# Binder design against a Sphingomonadaceae gene transfer agent family protein

Target, a gene transfer agent family protein from Sphingomonadaceae (possibly one domain of it): MHTNPHQSRSAVLENVFVHDGYFRLALRIGELITLQEKTGVGPYVLANRIVHGEWRVTDITETVRLALIGGGMGEQQAYDLVTRAITPGNLMTYAGLAGEALFAAIMGVDDEQPEAIDGEGDEDPFPQTPVD

Starting minibinder: MVEKMFEFVKNGEFDKLREYILDNPELLKPDSTMLYDPETNIAIFISTRLKRVFVIDPKGEIHVLKLER

The predicted pose of the binder on its target:
């Protein structure tokens, strides 16, 4: 039968600046399950916890790390990037990004571009150009 | 300004909330803005990146508004 185009496109943040580069972030079902294990709560509760200011540091670091992995980054690379990027003094910036990744996964963000599973929703040649 | 946004949510006036945010673009300068009112338990998460506002109402339900006119 048809693939469900909602799932892939609705959960993906493209061209996200993290520290020194631009990356794809996505929390797919596997990452969401792991995130549940790491944080002790489901994604809906976690998103609520984050926007209510009740987050723990690991809520932020694990969400961003797993989203990088779900977006295609290797596990060690994601860990190294998060360790460099998320530091005392910038936690609120990354709390926002974690919230965006979670809400994208929970609610979907592709309502604006509902097409086209034939190739467009899966376009390979994304211009991921880090600017200086 | 923030108090007015929480009043819109409390009254279910989501169209007014969207318009208010669009009319106050300083709210869109950060990549995201998190607002929380503990008295009503309403949270408003504005994402410039996603061009959306996520509202968590007093019952904990999420409402999504697109930032477009």
């Amino acid at each position: 039968m048809h693939t469900n185009p909602h799932q892939s496109r609705s959960a993906v943040l493209e061209n996200v600046f993290v520290h020194d580069g631009y990356f794809r972030l996505a929390l797919r079902i596997g990452e969401l399950i792991t995130l549940q294990e790491k944080t002790g709560v489901g994604p809906y509760v976690l998103a609520n916890r984050i926007v209510h200011g009740e987050w723990r540091v690991t809520d932020i670091t694990e969400t961003v790390r797993l989203a990088l992995i779900g977006g295609g980054m290797g596990e060690q690379q994601a860990y190294d990037l998060v360790t460099r990027a998320i530091t005392p003094g910038n936690l609120m910036t990354y709390a926002g990004l974690a919230g965006e990744a979670l809400f994208a996964a929970i609610m979907g963000v592709d309502d604006e571009q509902p097409e086209a599973i034939d190739g467009e929703g899966d376009e390979d040649p994304f211009p991921q150009t880090p600017v200086d | 300004m923030v108090e007015k946004m929480f009043e819109f949510v409390k009254n279910g006036e989501f169209d007014k909330l969207r318009e208010y945010i669009l009319d106050n673009p300083e709210l869109l300068k950060p990549d995201s803005t998190m607002l929380y009112d503990p008295e009503t338990n309403i949270a408003i998460f504005i994402s410039t990146r996603l061009k959306r506002v996520f509202v968590i109402d007093p019952k904990g339900e999420i409402h999504v508004l697109k930032l477009e006119r």

All structures and binding outcomes here are computed predictions, not measurements.

## 1. Ser32Leu

The binder's Ser32, in a loop, only grazes the target's Gly96 and Glu100. Here's what Ser32Leu is predicted to do: it lowers affinity sharply. Leucine rests on Gly96, the binder shifts, and its Met34 trades the target's Ala95 for Met92. A small polar residue probably fits better beside the acidic Glu100. The starting design stays best.

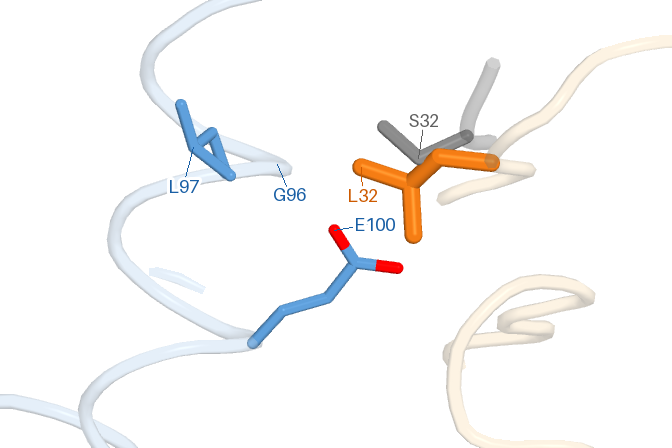
Ser32Leu near the target's Gly96 and Glu100, with the old side chain gray, the new one orange and target residues blue. Here and below, any dashes link polar atoms that lie close in one sampled model; a bond that most other predictions lack is treated as absent in the text.

## 2. Ile56Val/Lys66Arg

The binder's Ile56, on strand 3, contacts the target's Asn48, Val51 and His52, while Lys66, on strand 4, has no lasting partner. In this variant, predicted recognition of the target improves over the starting design. Valine keeps the His52 contact, and arginine forms a salt bridge with the target's Asp111. That charge pair may explain the gain, but neither replacement is tested alone. Both are carried forward.

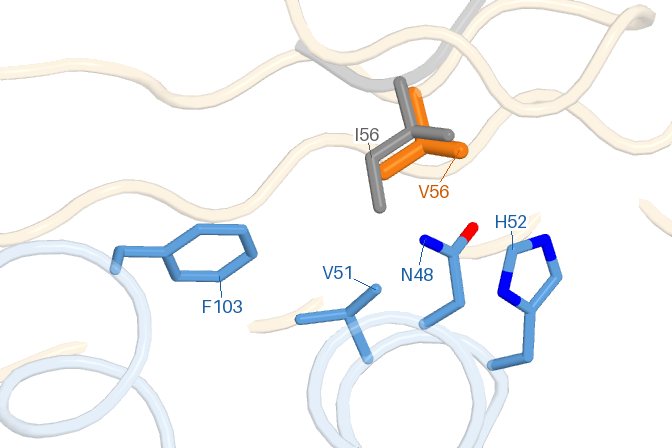
Ile56Val beside the target's Asn48, Val51 and His52.

## 3. Thr40Ser

The binder's Thr40 sits in a loop without steady target contact. Following Thr40Ser, the binder is expected to bind about as strongly as before. Serine also stays clear of the target, which may explain the tolerance, although the binder's Asn41 and Ala43 lose contact with the target's His52. The replacement is not kept.

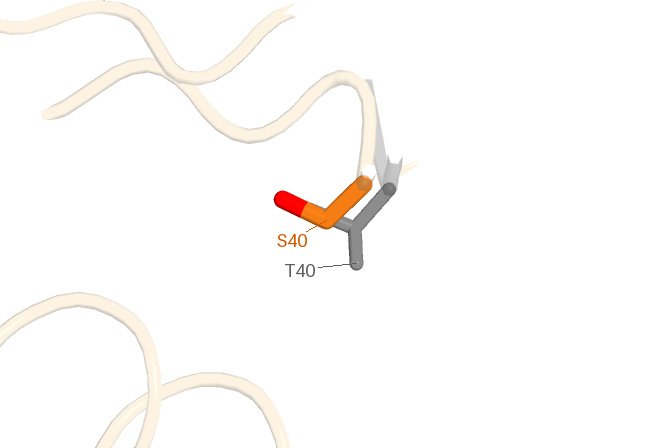
Thr40Ser, with no target residue close enough to draw.

## 4. Ala43Leu/Arg49Trp

The binder's Ala43, on strand 2, touches the target's Val51 and His52. Its loop residue Arg49 lies against the target's Leu13 and Val16 and forms a salt bridge with Glu100. Together the replacements lower predicted affinity greatly, and the binder cannot be placed reliably. Leucine could crowd a tight spot, and tryptophan cannot supply the charge; either might be responsible.

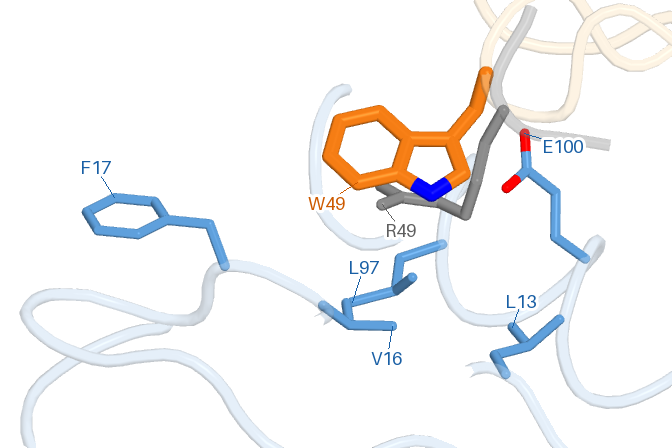
Arg49Trp near the target's Leu13, Val16 and Glu100.

## 5. Arg49Lys

Here the binder's Arg49, partner of the target's Leu13, Val16 and Glu100, changes alone. In the Arg49Lys variant, modelled recognition is far poorer than in the best design so far. Lysine still touches Val16 and hydrogen-bonds to the backbone of the target's Glu14, but loses Leu13 and the salt bridge. Positive charge alone seems insufficient: arginine's longer reach and broad guanidinium group probably let it serve both partners.

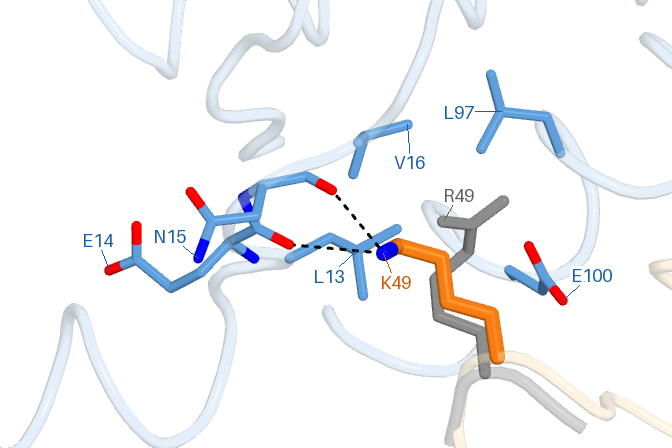
Arg49Lys among the target's Leu13, Glu14, Val16 and Glu100.

## 6. Arg49Lys/Phe54Asp

The same replacement of the binder's salt-bridging Arg49 is paired with one at Phe54, which lies on strand 3 against the target's Phe103 and Met107. Following both, the binder is predicted to bind much more weakly, with no dependable binding geometry. Aspartate should suit that hydrophobic patch poorly, but Arg49Lys is very damaging by itself, so the added cost is unknown.

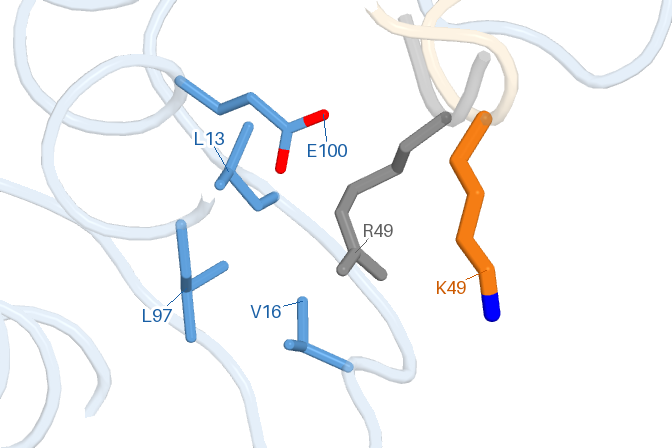
Arg49Lys, laid onto the earlier design's pose, near the target's Leu13, Val16 and Glu100.

## 7. Phe45Tyr/Arg52Val

The binder's Phe45, on strand 2, covers the target's Val51, Gly96, Gly99, Glu100 and Phe103. Arg52, on strand 3, touches the target's Val109 and pairs with Asp111. These replacements cut computed affinity steeply and leave the binder's placement uncertain. An extra hydroxyl in a largely nonpolar site and the removal of a salt bridge are both plausible causes.

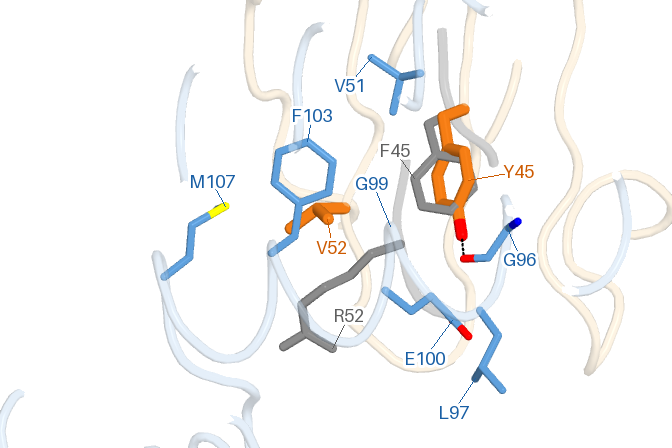
Phe45Tyr/Arg52Val with the target's Val51, Glu100 and Phe103.

## 8. Ile62Leu

The binder's Ile62, on strand 4, contacts the target's Tyr44, Phe103 and Met107, and its backbone hydrogen-bonds to Tyr44. In the Ile62Leu variant, predicted recognition is poorer than in the best design so far. Leucine keeps both aromatic neighbours but loses Met107 and the hydrogen bond. A side chain that branches next to the backbone, as isoleucine does, may hold this strand in better position.

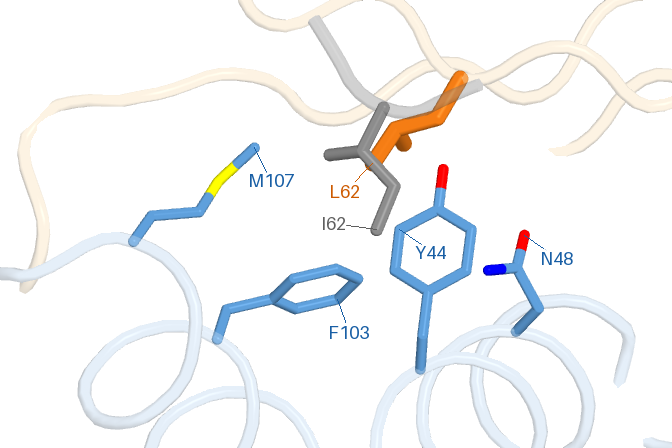
Ile62Leu beside the target's Tyr44, Phe103 and Met107.

## 9. Phe45Arg

The binder's Phe45 fills the space between the target's Val51, Gly96, Gly99, Glu100 and Phe103. Following Phe45Arg, binding is expected to be far weaker, and no convincing complex emerges. Although Glu100 is close, the site is mostly nonpolar, and burying a charge there is probably costly.

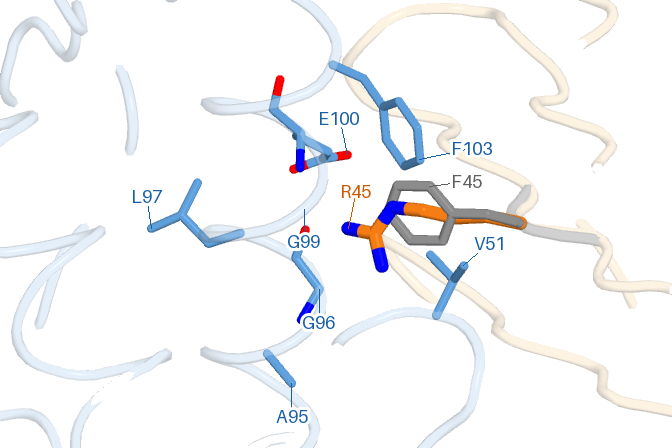
Phe45Arg, laid onto the earlier design's pose, near the target's Val51, Glu100 and Phe103.

## 10. Phe45Leu/Ile62Thr

Both binder residues, Phe45 and Ile62, touch the target's Phe103, the first also reaching Val51 and the second Tyr44. Here's what the pair does in the model: it raises affinity. Leucine retains the old contacts except Gly96. Threonine keeps those of isoleucine and adds a side-chain hydrogen bond to Tyr44. Similar branching plus a hydroxyl may suit this spot, though the credit cannot be divided between the replacements. Both join the best design so far.

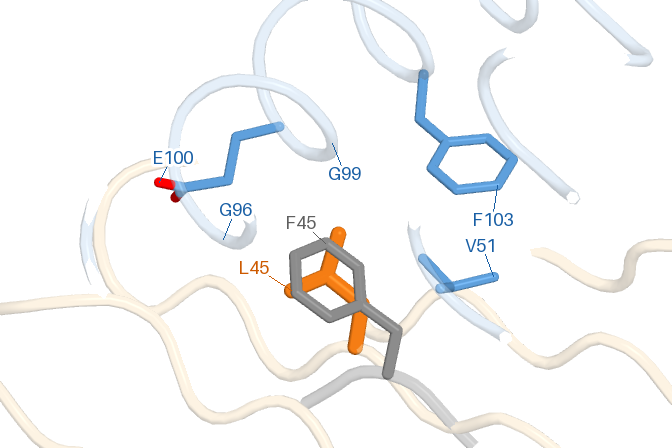
Phe45Leu among the target's Val51, Gly99, Glu100 and Phe103.

## 11. Met34Phe

The binder's Met34, on strand 1, rests against the target's Val51 and Ala95. In the Met34Phe variant, computed recognition is much poorer than in the best design so far. The ring additionally reaches the target's Met92 and Gly96, but the binder moves, and its Tyr36 and Asn41 let go of the target's His52. The rigid ring appears too bulky to fit without disturbing its neighbours.

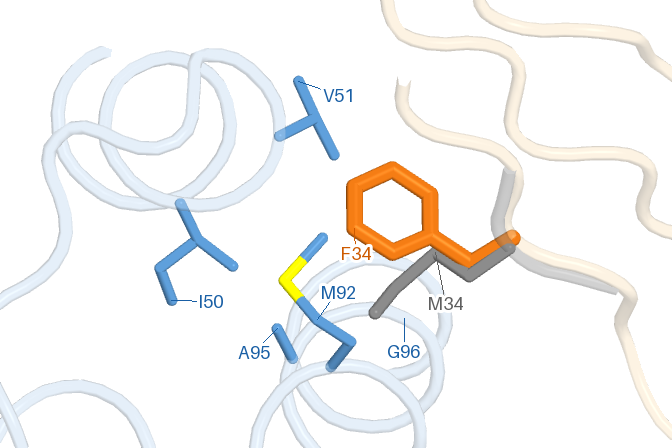
Met34Phe, with the old binder laid onto the new pose, near the target's Val51, Met92 and Ala95.

## 12. Phe54Gln/Val64Ile

The binder's Phe54 contacts the target's Phe103, Met107 and Val109, and Val64, on strand 4, also touches Met107. Following these replacements, the binder is predicted to bind far more weakly. Isoleucine keeps Met107, whereas glutamine retains only Phe103. Reduced hydrophobic cover at position 54 is a likely cause, but extra bulk at 64 may contribute.

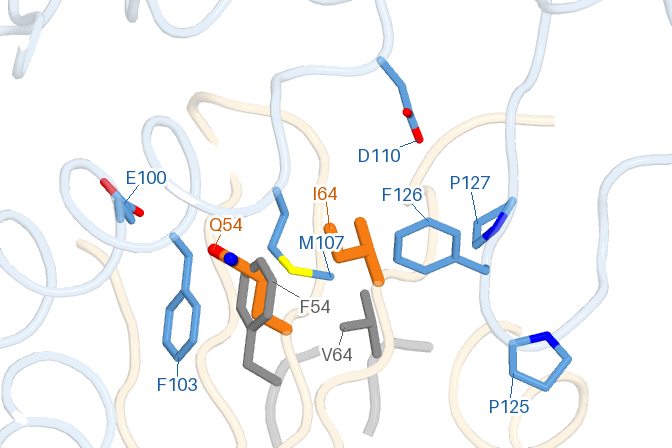
Phe54Gln/Val64Ile near the target's Phe103 and Met107.

## 13. Leu45Val/Arg52Asn

The binder's Leu45 meets the target's Val51, Gly99, Glu100 and Phe103, while Arg52 lies against Val109. Shortening both lowers predicted affinity. Valine touches only Glu100, and asparagine scarcely reaches Val109. Each seems too short for its site, and their separate effects are unknown.

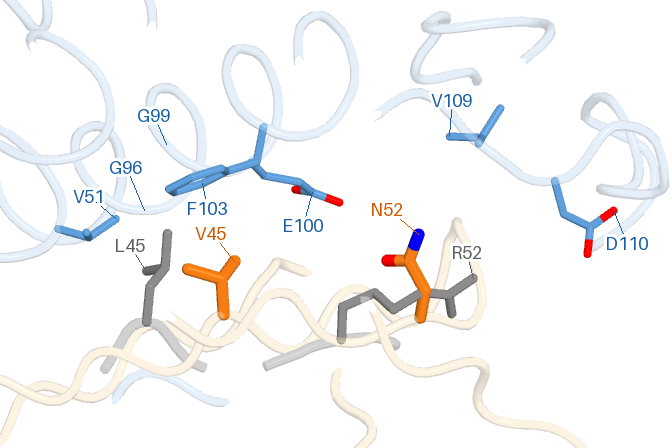
Leu45Val/Arg52Asn with the target's Val51, Glu100, Phe103 and Val109.

## 14. Leu45Tyr/Val64Ile

The binder's Leu45 sits between the target's Val51 and Phe103, and Val64 rests on Met107. In this variant, modelled recognition falls far below that of the best design so far. Tyrosine hydrogen-bonds to the backbone of the target's Gly96 and Glu100, while isoleucine only brushes Met107. The binder shifts, and its Tyr36, Asn41 and Ala43 all lose the target's His52. Accommodating the hydroxyl may pull it out of place, though Val64Ile could share the blame.

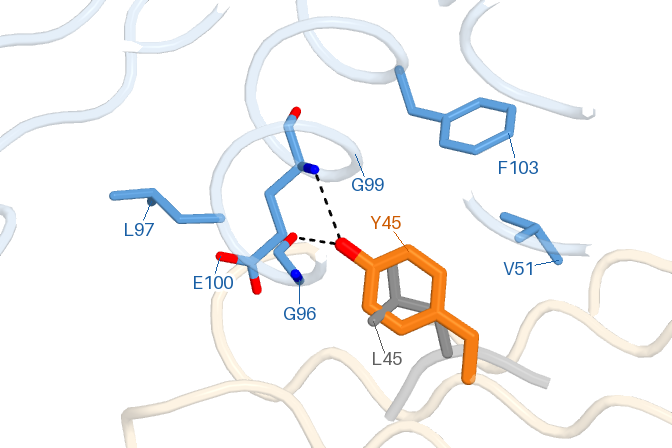
Leu45Tyr among the target's Val51, Gly96, Glu100 and Phe103.

## 15. Asp31Leu/Leu50Lys

In the binder's loops, Asp31 lightly touches the target's Thr93, and Leu50 contacts Leu13, Glu100, Ala104 and Val109. Following both replacements, binding is expected to be much weaker. Leu31 makes only glancing contacts. Lys50 keeps Leu13 and hydrogen-bonds to the backbone of the target's Val12, but gives up the rest. Lost hydrophobic packing at position 50 is a plausible, though not isolated, cause.

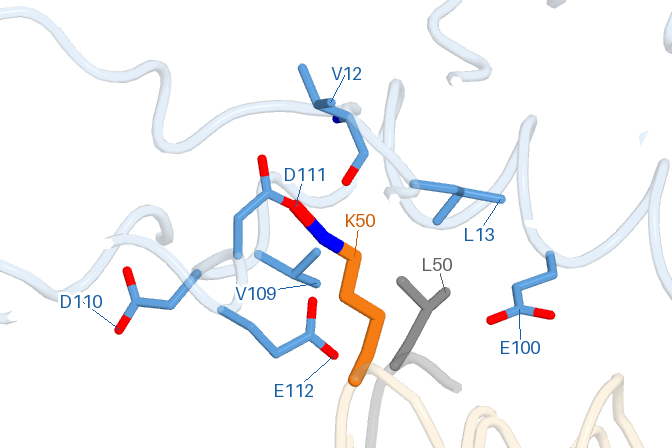
Leu50Lys near the target's Val12, Leu13, Glu100 and Val109.

## 16. Ala43Ser/Val56Gln

The binder's Ala43 touches the target's Val51 and His52, and Val56 touches Asn48 and His52. The two replacements reduce predicted affinity greatly. Serine hydrogen-bonds to the backbone of Val51 and glutamine to His52, but the binder slides and its Leu45 loses the target's Glu100 and Phe103. The new bonds apparently do not repay the lost packing.

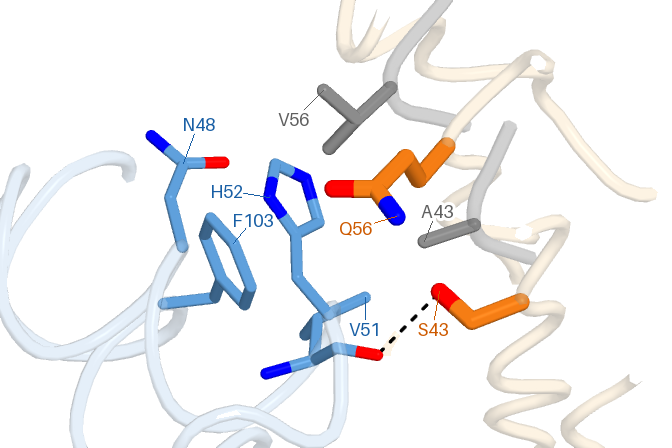
Ala43Ser/Val56Gln beside the target's Asn48, Val51 and His52.

## 17. Met34Ile

The binder's Met34 contacts the target's Val51 and Ala95. In the Met34Ile variant, predicted recognition improves over the best design so far. Isoleucine keeps both and adds Gly96, while the binder's Asp31 settles against the target's Thr93 and its Ser32 hydrogen-bonds to Glu100. Compact and well suited to strands, isoleucine probably fills the site without the displacement seen with phenylalanine. It is carried forward.

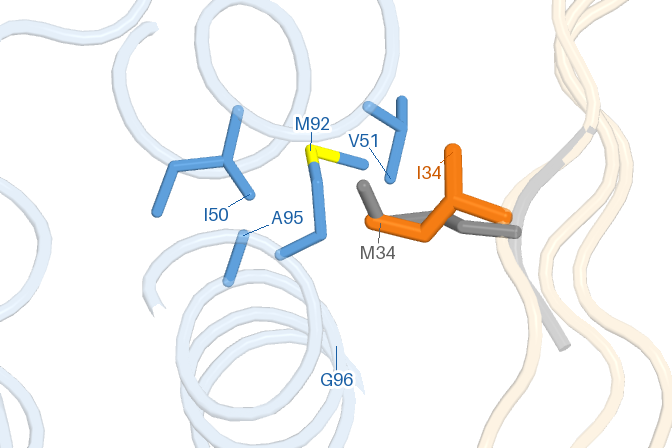
Met34Ile beside the target's Val51, Ala95 and Gly96.

## 18. Leu45Tyr/Arg52Trp

The binder's Leu45 contacts the target's Val51, Gly99 and Phe103. Arg52 touches the target's Val109 and hydrogen-bonds to the backbone of Asp110. Following these replacements, modelled binding is far weaker. Tyrosine again bonds to the backbone of the target's Gly96 and Glu100, and tryptophan swaps arginine's partners for Phe103. As in design 14, the binder shifts and loses contacts with the target's His52, which casts suspicion on the shared tyrosine without clearing tryptophan.

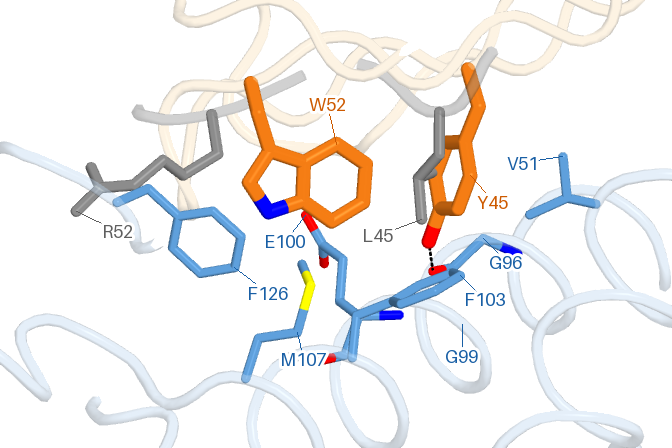
Leu45Tyr/Arg52Trp with the target's Val51, Gly96, Glu100 and Phe103.

## 19. Leu45Lys/Arg66Tyr

The binder's Leu45 lies against the target's Val51, Gly99 and Phe103, and Arg66 now forms its salt bridge with the target's Asp110. This pair lowers computed affinity sharply, leaving no trustworthy placement. Lysine brings charge to a nonpolar site, as arginine did in design 9, and tyrosine cannot form the salt bridge. Both may contribute.

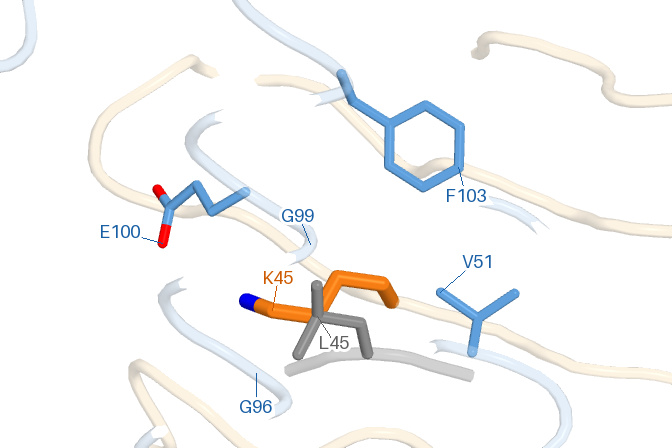
Leu45Lys near the target's Val51, Gly99 and Phe103.

## What this target wants from a binder

The best design overall is design 17, which carries Met34Ile/Phe45Leu/Ile56Val/Ile62Thr/Lys66Arg. It is predicted to bind far better than the starting design, and its interface is modelled with confidence.

Final sequence: MVEKMFEFVKNGEFDKLREYILDNPELLKPDSTILYDPETNIAILISTRLKRVFVVDPKGETHVLRLER

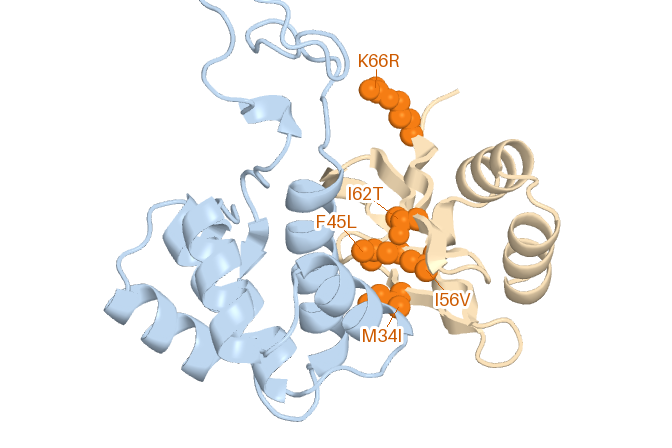
The final complex, with the target pale blue, the binder pale orange and side chains that differ from the start as orange spheres.

The predictions favor a closely fitted hydrophobic face against the target's helices. On the binder, that means isoleucine at 34 against the target's Val51, Ala95 and Gly96, and leucine at 45 between Val51 and Phe103, where phenylalanine also serves. The best design also keeps the binder's small Ala43 and Val56 by the target's His52, Leu50 against Leu13 and Val109, Phe54 against Phe103, and Val64 against Met107, though none of these is tested alone.

Around that face, the predictions favor specific polar partners. The clearest is the binder's Arg49, whose salt bridge to the target's Glu100 lysine does not reproduce. The binder's Ser32 and Ser47 hydrogen-bond to the same glutamate, Thr62 bonds to the target's Tyr44, and Arg52 and Arg66 engage the acidic loop around the target's Asp110.

The predictions disfavor leucine at binder positions 32 and 62, phenylalanine at 34, and positive charge at 45. Every design with tyrosine or valine at 45, or with polar replacements at 43, 50, 54 or 56, also fares worse, although always alongside another change. Added contacts and hydrogen bonds are not expected to help when they move the binder off the target's His52 or Phe103.